Engineer: The target is a phosphopantetheine attachment site family protein from the Terrabacteria group.

Target sequence: MANTGVTDVPASIRGYLRANMTAFADVEFSDEDNIFEQGFVSSMFAMQLLHYIESTFDVEVPDDGITLKNFSSVSRMADLVARLRTATGD

Starting minibinder sequence: MSKEEAIKEIMKLADEALKMVEGSGKKKLSKIFKDLYNEIKKALKELNEEQLKKILDQKKKQLEELKKEYDDPVEIGADLLLRIYRSYLKAMQ

Co-folded model of the target and the binder:
């Protein structure tokens, strides 16, 4: 892909969250806000996030990457994607 | 072991994990993982005996590994619940 990656990844995740947080559409949040503790997401949406990340960024999240910490904020999900892309050598 | 027995054993692990999350005292977090627990209970009924036994064996080991890796019960419990549901999703593929 021609995309240089890291700066677009947070924007993509942020956009996905905003599009799918209809109950909190006018709630402002930062990339560092813990979306689980703030109650912005449901359990089923959390599983949709995993699918979104794997499909959108063409990565496979291993079992040891399935953690509350990794999925708790836009910044942490972007960091996860960056680590997985570096591990694959692409 | 029967399908029903395997589901019961997996749900024992899930219940232990949920209690760890609920011990945080964080109501919104606890609600999210209580809902996930309930979704796991429904989801496991869709799997066959072989799939359930594999999940049980894997998640018993993963719980012990998580306890060694983390000090925070909330992280241990939350991570296990997420991974049980991920295993269900992979089994359905």
């Amino acid at each position: 892909m021609a995309n240089t990656g890291v700066t677009d990844v947070p924007a993509s995740i942020r956009g996905y969250l905003r599009a799918n947080m209809t109950a909190f559409a006018d709630v402002e949040f930062s990339d560092e806000d813990n979306i689980f503790e703030q109650g912005f997401v449901s359990s089923m949406f959390a599983m949709q996030l995993l699918h979104y990340i794997e499909s959108t960024f063409d990565v496979e999240v291993p079992d040891d990457g399935i953690t509350l910490k990794n999925f708790s904020s836009v910044s942490r999900m972007a960091d996860l994607v960056a680590r997985l892309r570096t591990a694959t050598g692409d | 072991m029967s399908k029903e027995e395997a589901i019961k054993e997996i749900m024992k692990l899930a219940d232990e994990a949920l209690k760890m999350v609920e011990g945080s005292g964080k109501k919104k977090l606890s609600k999210i993982f209580k809902d996930l627990y309930n979704e796991i209970k429904k989801a496991l009924k869709e799997l066959n005996e072989e799939q359930l036994k594999k999940i049980l064996d894997q998640k018993k080991k993963q719980l012990e590994e998580l306890k060694k890796e983390y000090d925070d019960p909330v992280e241990i419990g939350a991570d296990l619940l997420l991974r049980i549901y991920r295993s269900y999703l992979k089994a359905m593929q």

Analyst: Structures and outcomes here are all computed, so each verdict rests on a prediction rather than an assay.

Engineer: With the starting design as the reference, what does Q62N/D79L do?

Analyst: It is predicted to weaken binding. In the reference, Q62 on binder helix 3 hydrogen-bonds to target D63, while D79 on helix 4 rests against target T67 and bonds to the backbone of L68. Asparagine has less reach, and a leucine side chain cannot hydrogen-bond, so either edit could be costly. The candidate has no reliable placement on the target to settle which.

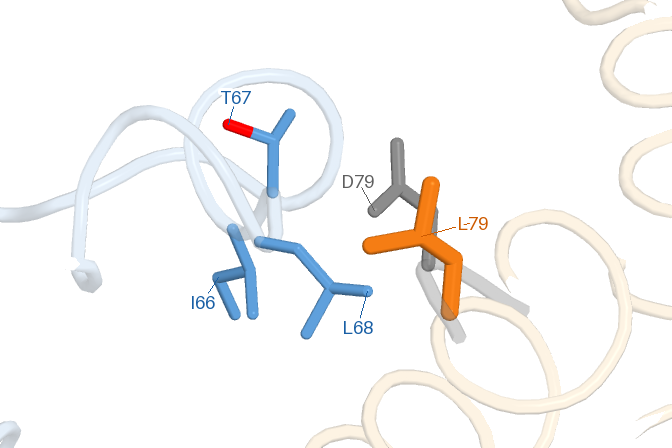
Binder edit D79L beside target I66, T67 and L68, with the old side chain gray, the new one orange and target residues blue. Dashes in these pictures mark polar contacts in a single prediction; the text counts only contacts that most of the models share.

Engineer: What about L80K, on helix 4?

Analyst: Predicted affinity is lower, and the binding position becomes uncertain. Binder L80 has no consistent contact with the target, so contacts don't explain this. A charge in place of leucine may disturb the packing between the binder's own helices.

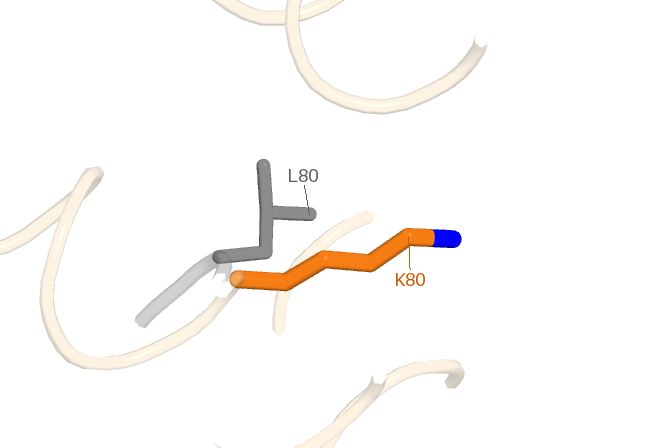
Binder edit L80K, with no target residue near enough to show.

Engineer: How does F33L/A78V compare?

Analyst: It is a poorer predicted binder, with no clear docking arrangement. Binder F33 on helix 2 and A78 on helix 4 both lie against target L68 in the reference. Shrinking one and adding a branch to the other may spoil the fit around that leucine, although both stay hydrophobic.

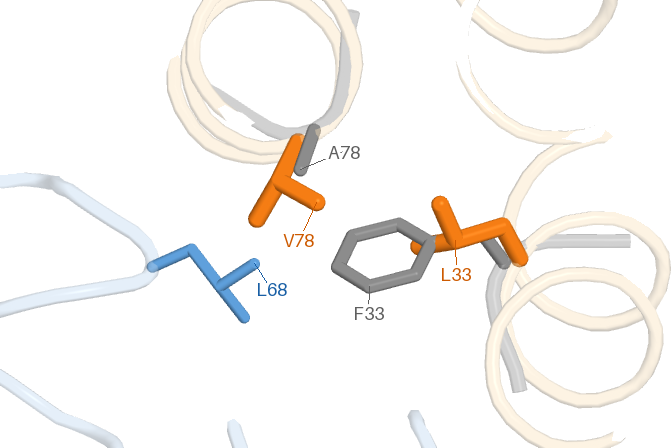
Binder edits F33L and A78V near target L68, with the candidate laid onto the reference pose.

Engineer: And L29I/L82M?

Analyst: Predicted affinity increases greatly, and this becomes the reference. On binder helix 2, residue 29 switches from target L68 to F36 and E37. On helix 4, residue 82 moves from target M47 to I66, T67 and L68. Binder F33 also gains contact with target F36. Flexible methionine may fit the target loop better, and isoleucine may suit the aromatic patch, but their contributions can't be separated.

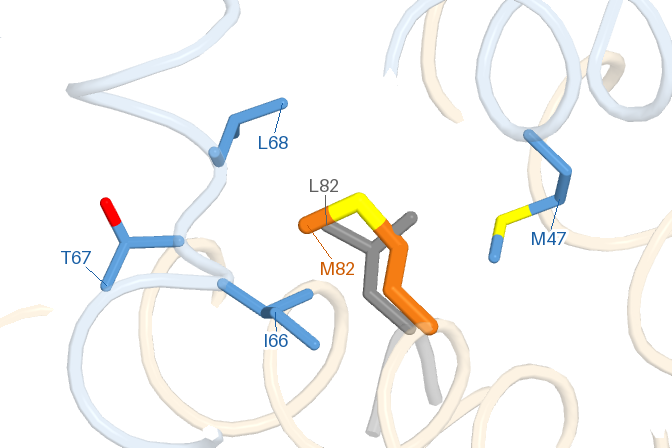
Binder edit L82M among target M47, I66, T67 and L68.

Engineer: What happens with K28R/E39K, both on helix 2?

Analyst: The predicted effect is strongly negative. In the reference, binder K28 hydrogen-bonds to the backbone of target Q38, and binder E39 leans on target M44. The candidate can't be placed with confidence. Arginine's broader tip might fit poorly, or the charge reversal at 39 might unsettle a helix already rich in lysine.

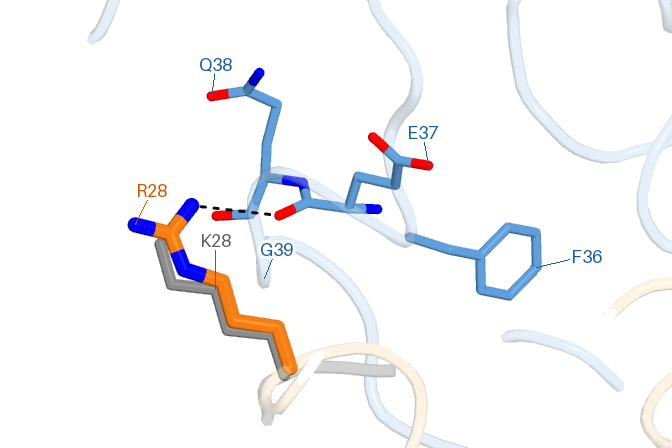
Binder edit K28R beside target F36, E37, Q38 and G39.

Engineer: How does F33Y/R83K fare?

Analyst: It is a much poorer predicted binder, without a dependable bound structure. Binder F33 sits against target F36 and L68, where an added hydroxyl may be hard to bury. R83, on binder helix 4, hydrogen-bonds to the backbone of target D63 and I66. Lysine keeps the charge but lacks the forked end that probably lets arginine span those sites. Either edit could be responsible.

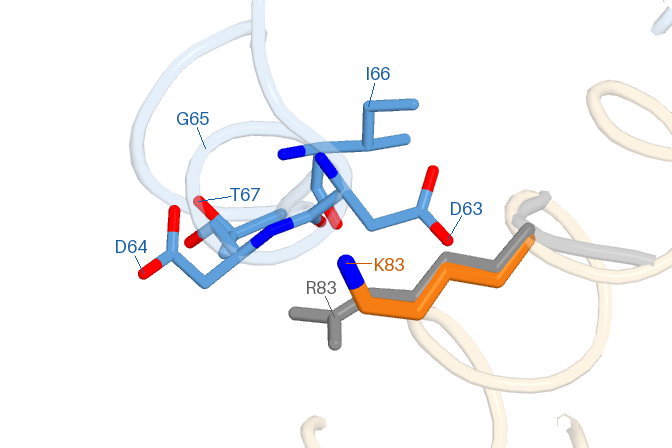
Binder edit R83K near target D63 through T67, with the candidate overlaid on the reference pose.

Engineer: What comes of I32Q/K90N?

Analyst: Predicted affinity decreases sharply. On binder helix 2, I32 nestles against target F36 and S43. Q32 instead bonds to the backbone of target V41, touches S42 and bonds to S43 through its own backbone. Binder F33 also leaves target F36 for S43, and N90 on helix 4 loses the lysine's salt bridge to target E60. The new hydrogen bonds apparently cannot repay the combined loss of hydrophobic contact and charge pairing.

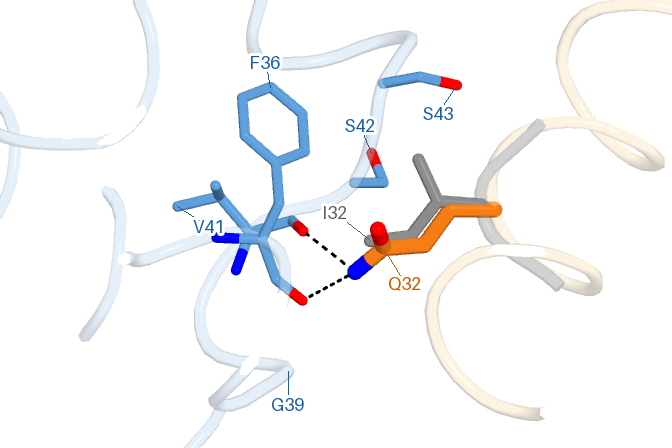
Binder edit I32Q with target F36, G39, V41, S42 and S43.

Engineer: And if the edits are F33Y/L89V?

Analyst: They are predicted to weaken binding severely, leaving the docking unresolved. Binder L89 on helix 4 only grazes target M47 in the reference, whereas binder F33 engages target F36 and L68. Both candidates containing Y33 fare badly, which casts suspicion on its hydroxyl. Neither isolates it, though, and valine is also less suited to a helix than leucine.

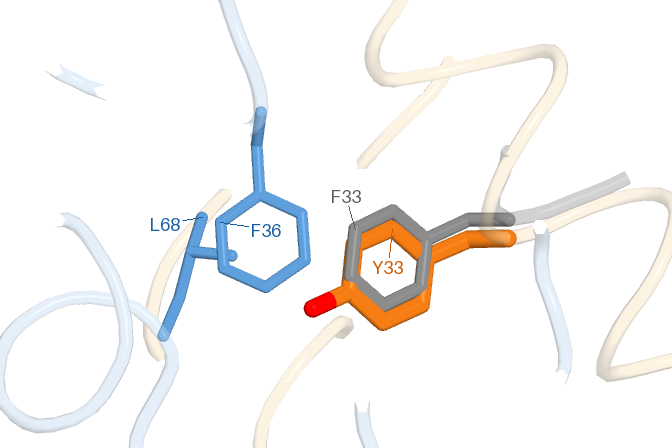
Binder edit F33Y beside target F36 and L68.

Engineer: What does E39D/Y85M give?

Analyst: Predicted affinity is essentially unchanged, so the reference stays. Binder residue 39 trades contact with target M44 for a hydrogen bond to S43. On helix 4, Y85 covers target M44 and M47, while M85 keeps only M47. Binder L89 settles against target M47 too, and binder I32 loses target S43. The gains and losses seem to balance.

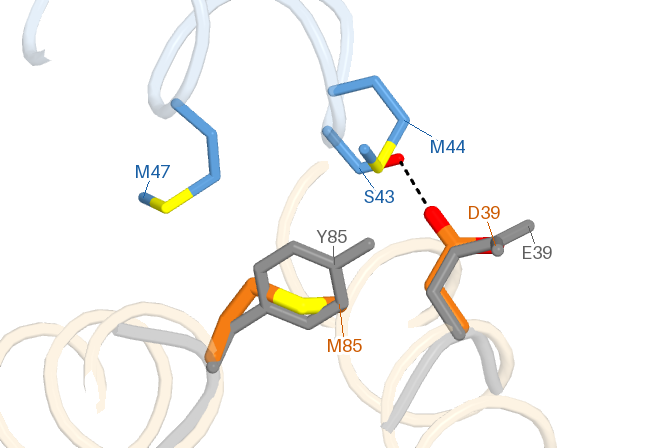
Binder edits E39D and Y85M near target S43, M44 and M47.

Engineer: What about Q62N alone?

Analyst: The predicted effect is negative. Binder Q62 hydrogen-bonds to target D63, but asparagine, a carbon shorter, hardly reaches it. Binder I32 also loses target S43, and binder E39 and Y85 lose target M44. Glutamine's length may therefore help hold the binder in an orientation that supports distant contacts.

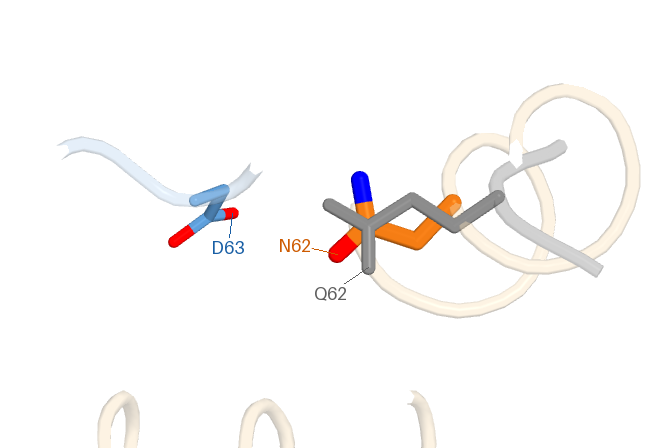
Binder edit Q62N beside target D63.

Engineer: Where does D35T/E75W stand?

Analyst: Its predicted affinity is far lower, and no trustworthy complex emerges. In the reference, binder D35 on helix 2 just brushes target S43, as E75 on helix 4 does target L68 and K69. Such light contacts explain little. Tryptophan may be too bulky there, or threonine may destabilize its helix.

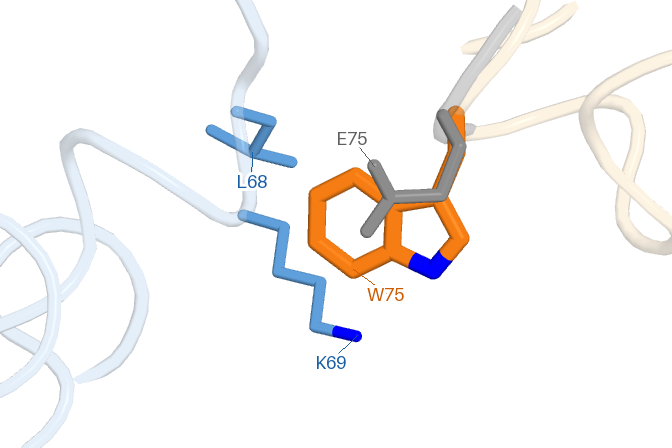
Binder edit E75W near target L68 and K69, with the candidate superimposed on the reference pose.

Engineer: How about K28N/K90R?

Analyst: This is a better predicted binder, and both edits pass into the reference. Binder K28 bonds to the backbone of target Q38, whereas N28 bonds to that of E37 and fits against G39. Binder R90 keeps the salt bridge to target E60 and adds another to D63. Compact asparagine may suit the close approach to the target backbone, and arginine the acidic patch, but neither is assessed alone.

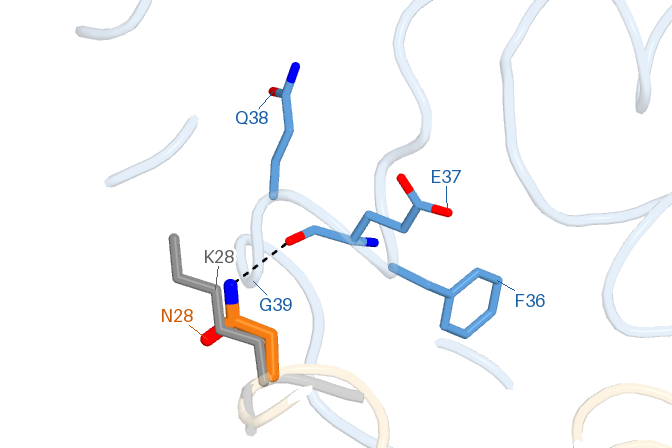
Binder edit K28N alongside target F36, E37, Q38 and G39.

Engineer: From there, what does N28D/E75L do?

Analyst: Predicted affinity decreases steeply, and the binder's placement is uncertain. In this reference, binder N28 hydrogen-bonds to the backbone of target E37, and binder E75 to that of target L68. Aspartate lacks asparagine's donor group and brings negative charge near target E37, while leucine removes the polar group at 75. Either change could account for the drop.

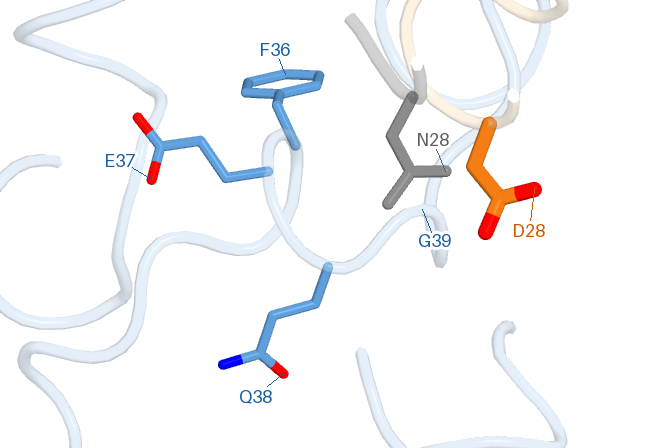
Binder edit N28D near target F36, E37, Q38 and G39.

Engineer: What is the effect of D79S?

Analyst: It is predicted to strengthen binding, and it joins the reference. Serine keeps the hydrogen bond to the backbone of target L68 while giving up aspartate's contact with T67. Binder E75 gains a bond to the backbone of target K69, and binder M82 exchanges target T67 and L68 for F71. A small, neutral side chain may let helix 4 seat better, and shedding a negative charge may help near this acidic stretch of the target.

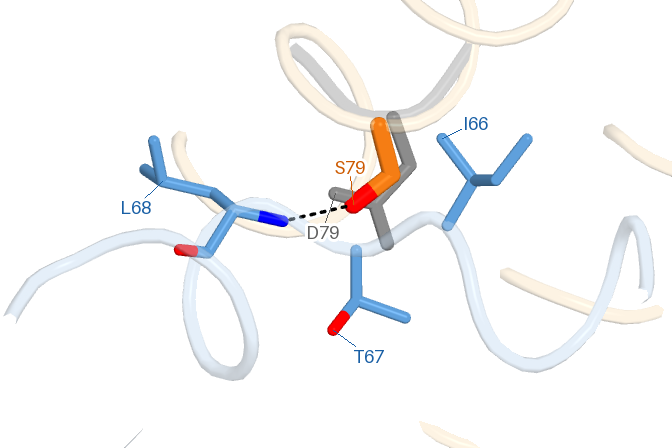
Binder edit D79S beside target I66, T67 and L68.

Engineer: And V74A?

Analyst: The predicted effect is about neutral, and the reference keeps valine. Both side chains at this spot on binder helix 4 merely skim target L68, suggesting that the position contributes little to the interface.

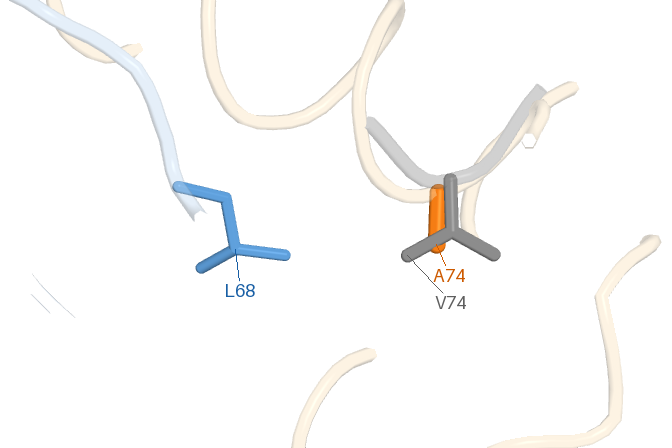
Binder edit V74A near target L68.

Engineer: How does I29F/I32V turn out?

Analyst: It is a poorer predicted binder. Binder F29 retains target F36 and E37 and also reaches L68, while the smaller V32 keeps target F36 and S43 but loses V41. Elsewhere, binder N28 comes to rest against target E37, and binder R83 loses its close packing with target D63. Extra bulk at 29 may shift the binder, or valine may leave a gap at 32.

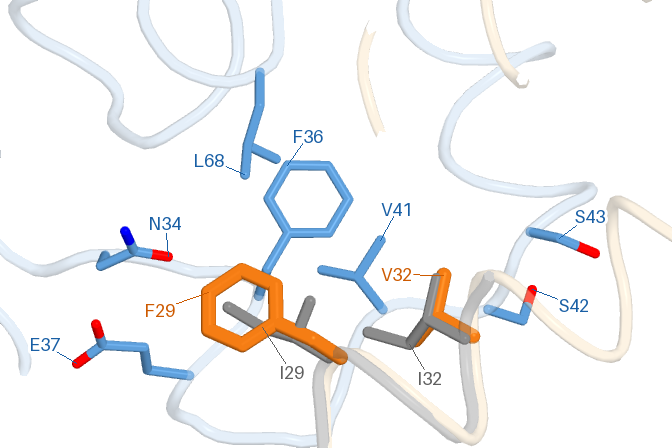
Binder edits I29F and I32V among target residues including F36, E37, V41, S43 and L68.

Engineer: What does R83E do?

Analyst: It is predicted to weaken binding greatly, with no convincing bound arrangement. Binder R83 lies along target D63 and I66 and hydrogen-bonds to their backbone. Glutamate cannot donate those bonds and would put a negative charge beside target D63, which plausibly explains the loss.

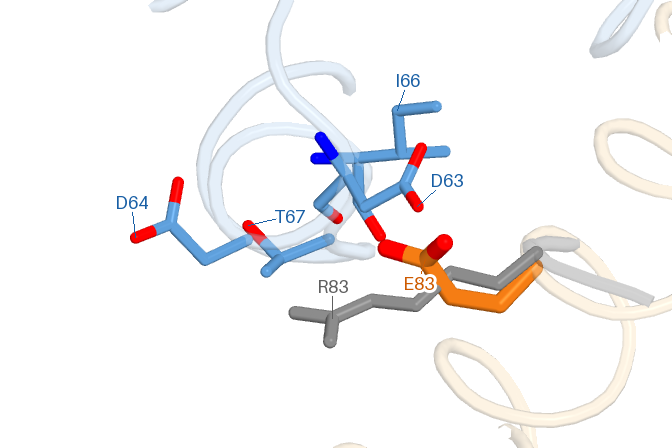
Binder edit R83E with target D63, D64, I66 and T67.

Engineer: Which candidate is best overall?

Analyst: The one carrying K28N/L29I/D79S/L82M/K90R. Its predicted affinity is far higher than the starting design's, and its interface is modelled with confidence.

Its sequence: MSKEEAIKEIMKLADEALKMVEGSGKKNISKIFKDLYNEIKKALKELNEEQLKKILDQKKKQLEELKKEYDDPVEIGASLLMRIYRSYLRAMQ

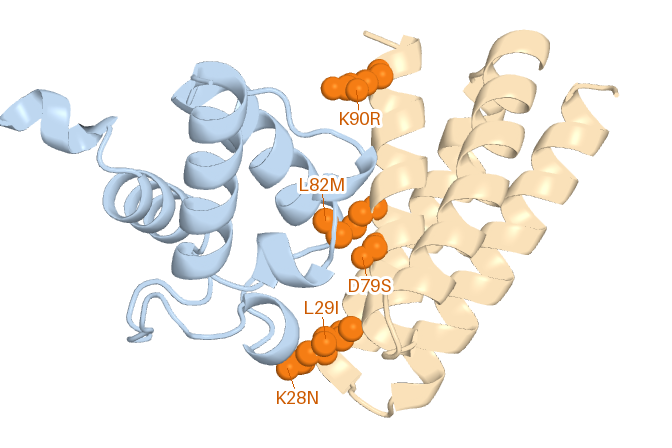
The whole final complex, with the target pale blue, the binder pale orange and side chains that differ from the start as orange spheres.

Engineer: So what does this target want from a binder?

Analyst: The predictions favor closely fitted hydrophobic side chains. Binder I29, I32 and F33 gather around target F36, binder F33 and A78 meet target L68, and binder M82 reaches target I66 and F71. Support for these particular residues comes from paired edits, so their individual shares are uncertain.

Around them, the predictions favor polar groups that reach the target's backbone: binder N28 for target E37, binder E75 for target L68 and K69, a small serine at binder position 79 for target L68, and binder R83 for target D63 and I66. The target's acidic side chains also find partners, with binder K26, K59, R86 and R90 pairing with target E37, D63, E54 and E60 respectively. Binder position 62 does better with glutamine's reach to target D63.

Single edits argue against an acid at binder position 83, a shorter amide at 62 and lysine at 80. Paired edits suggest, less firmly, avoiding tyrosine at 33, a polar or smaller residue at 32, an acid at 28 and hydrophobic replacements at 75. V74A and E39D/Y85M leave predicted affinity about the same, marking where the binder has some room to vary.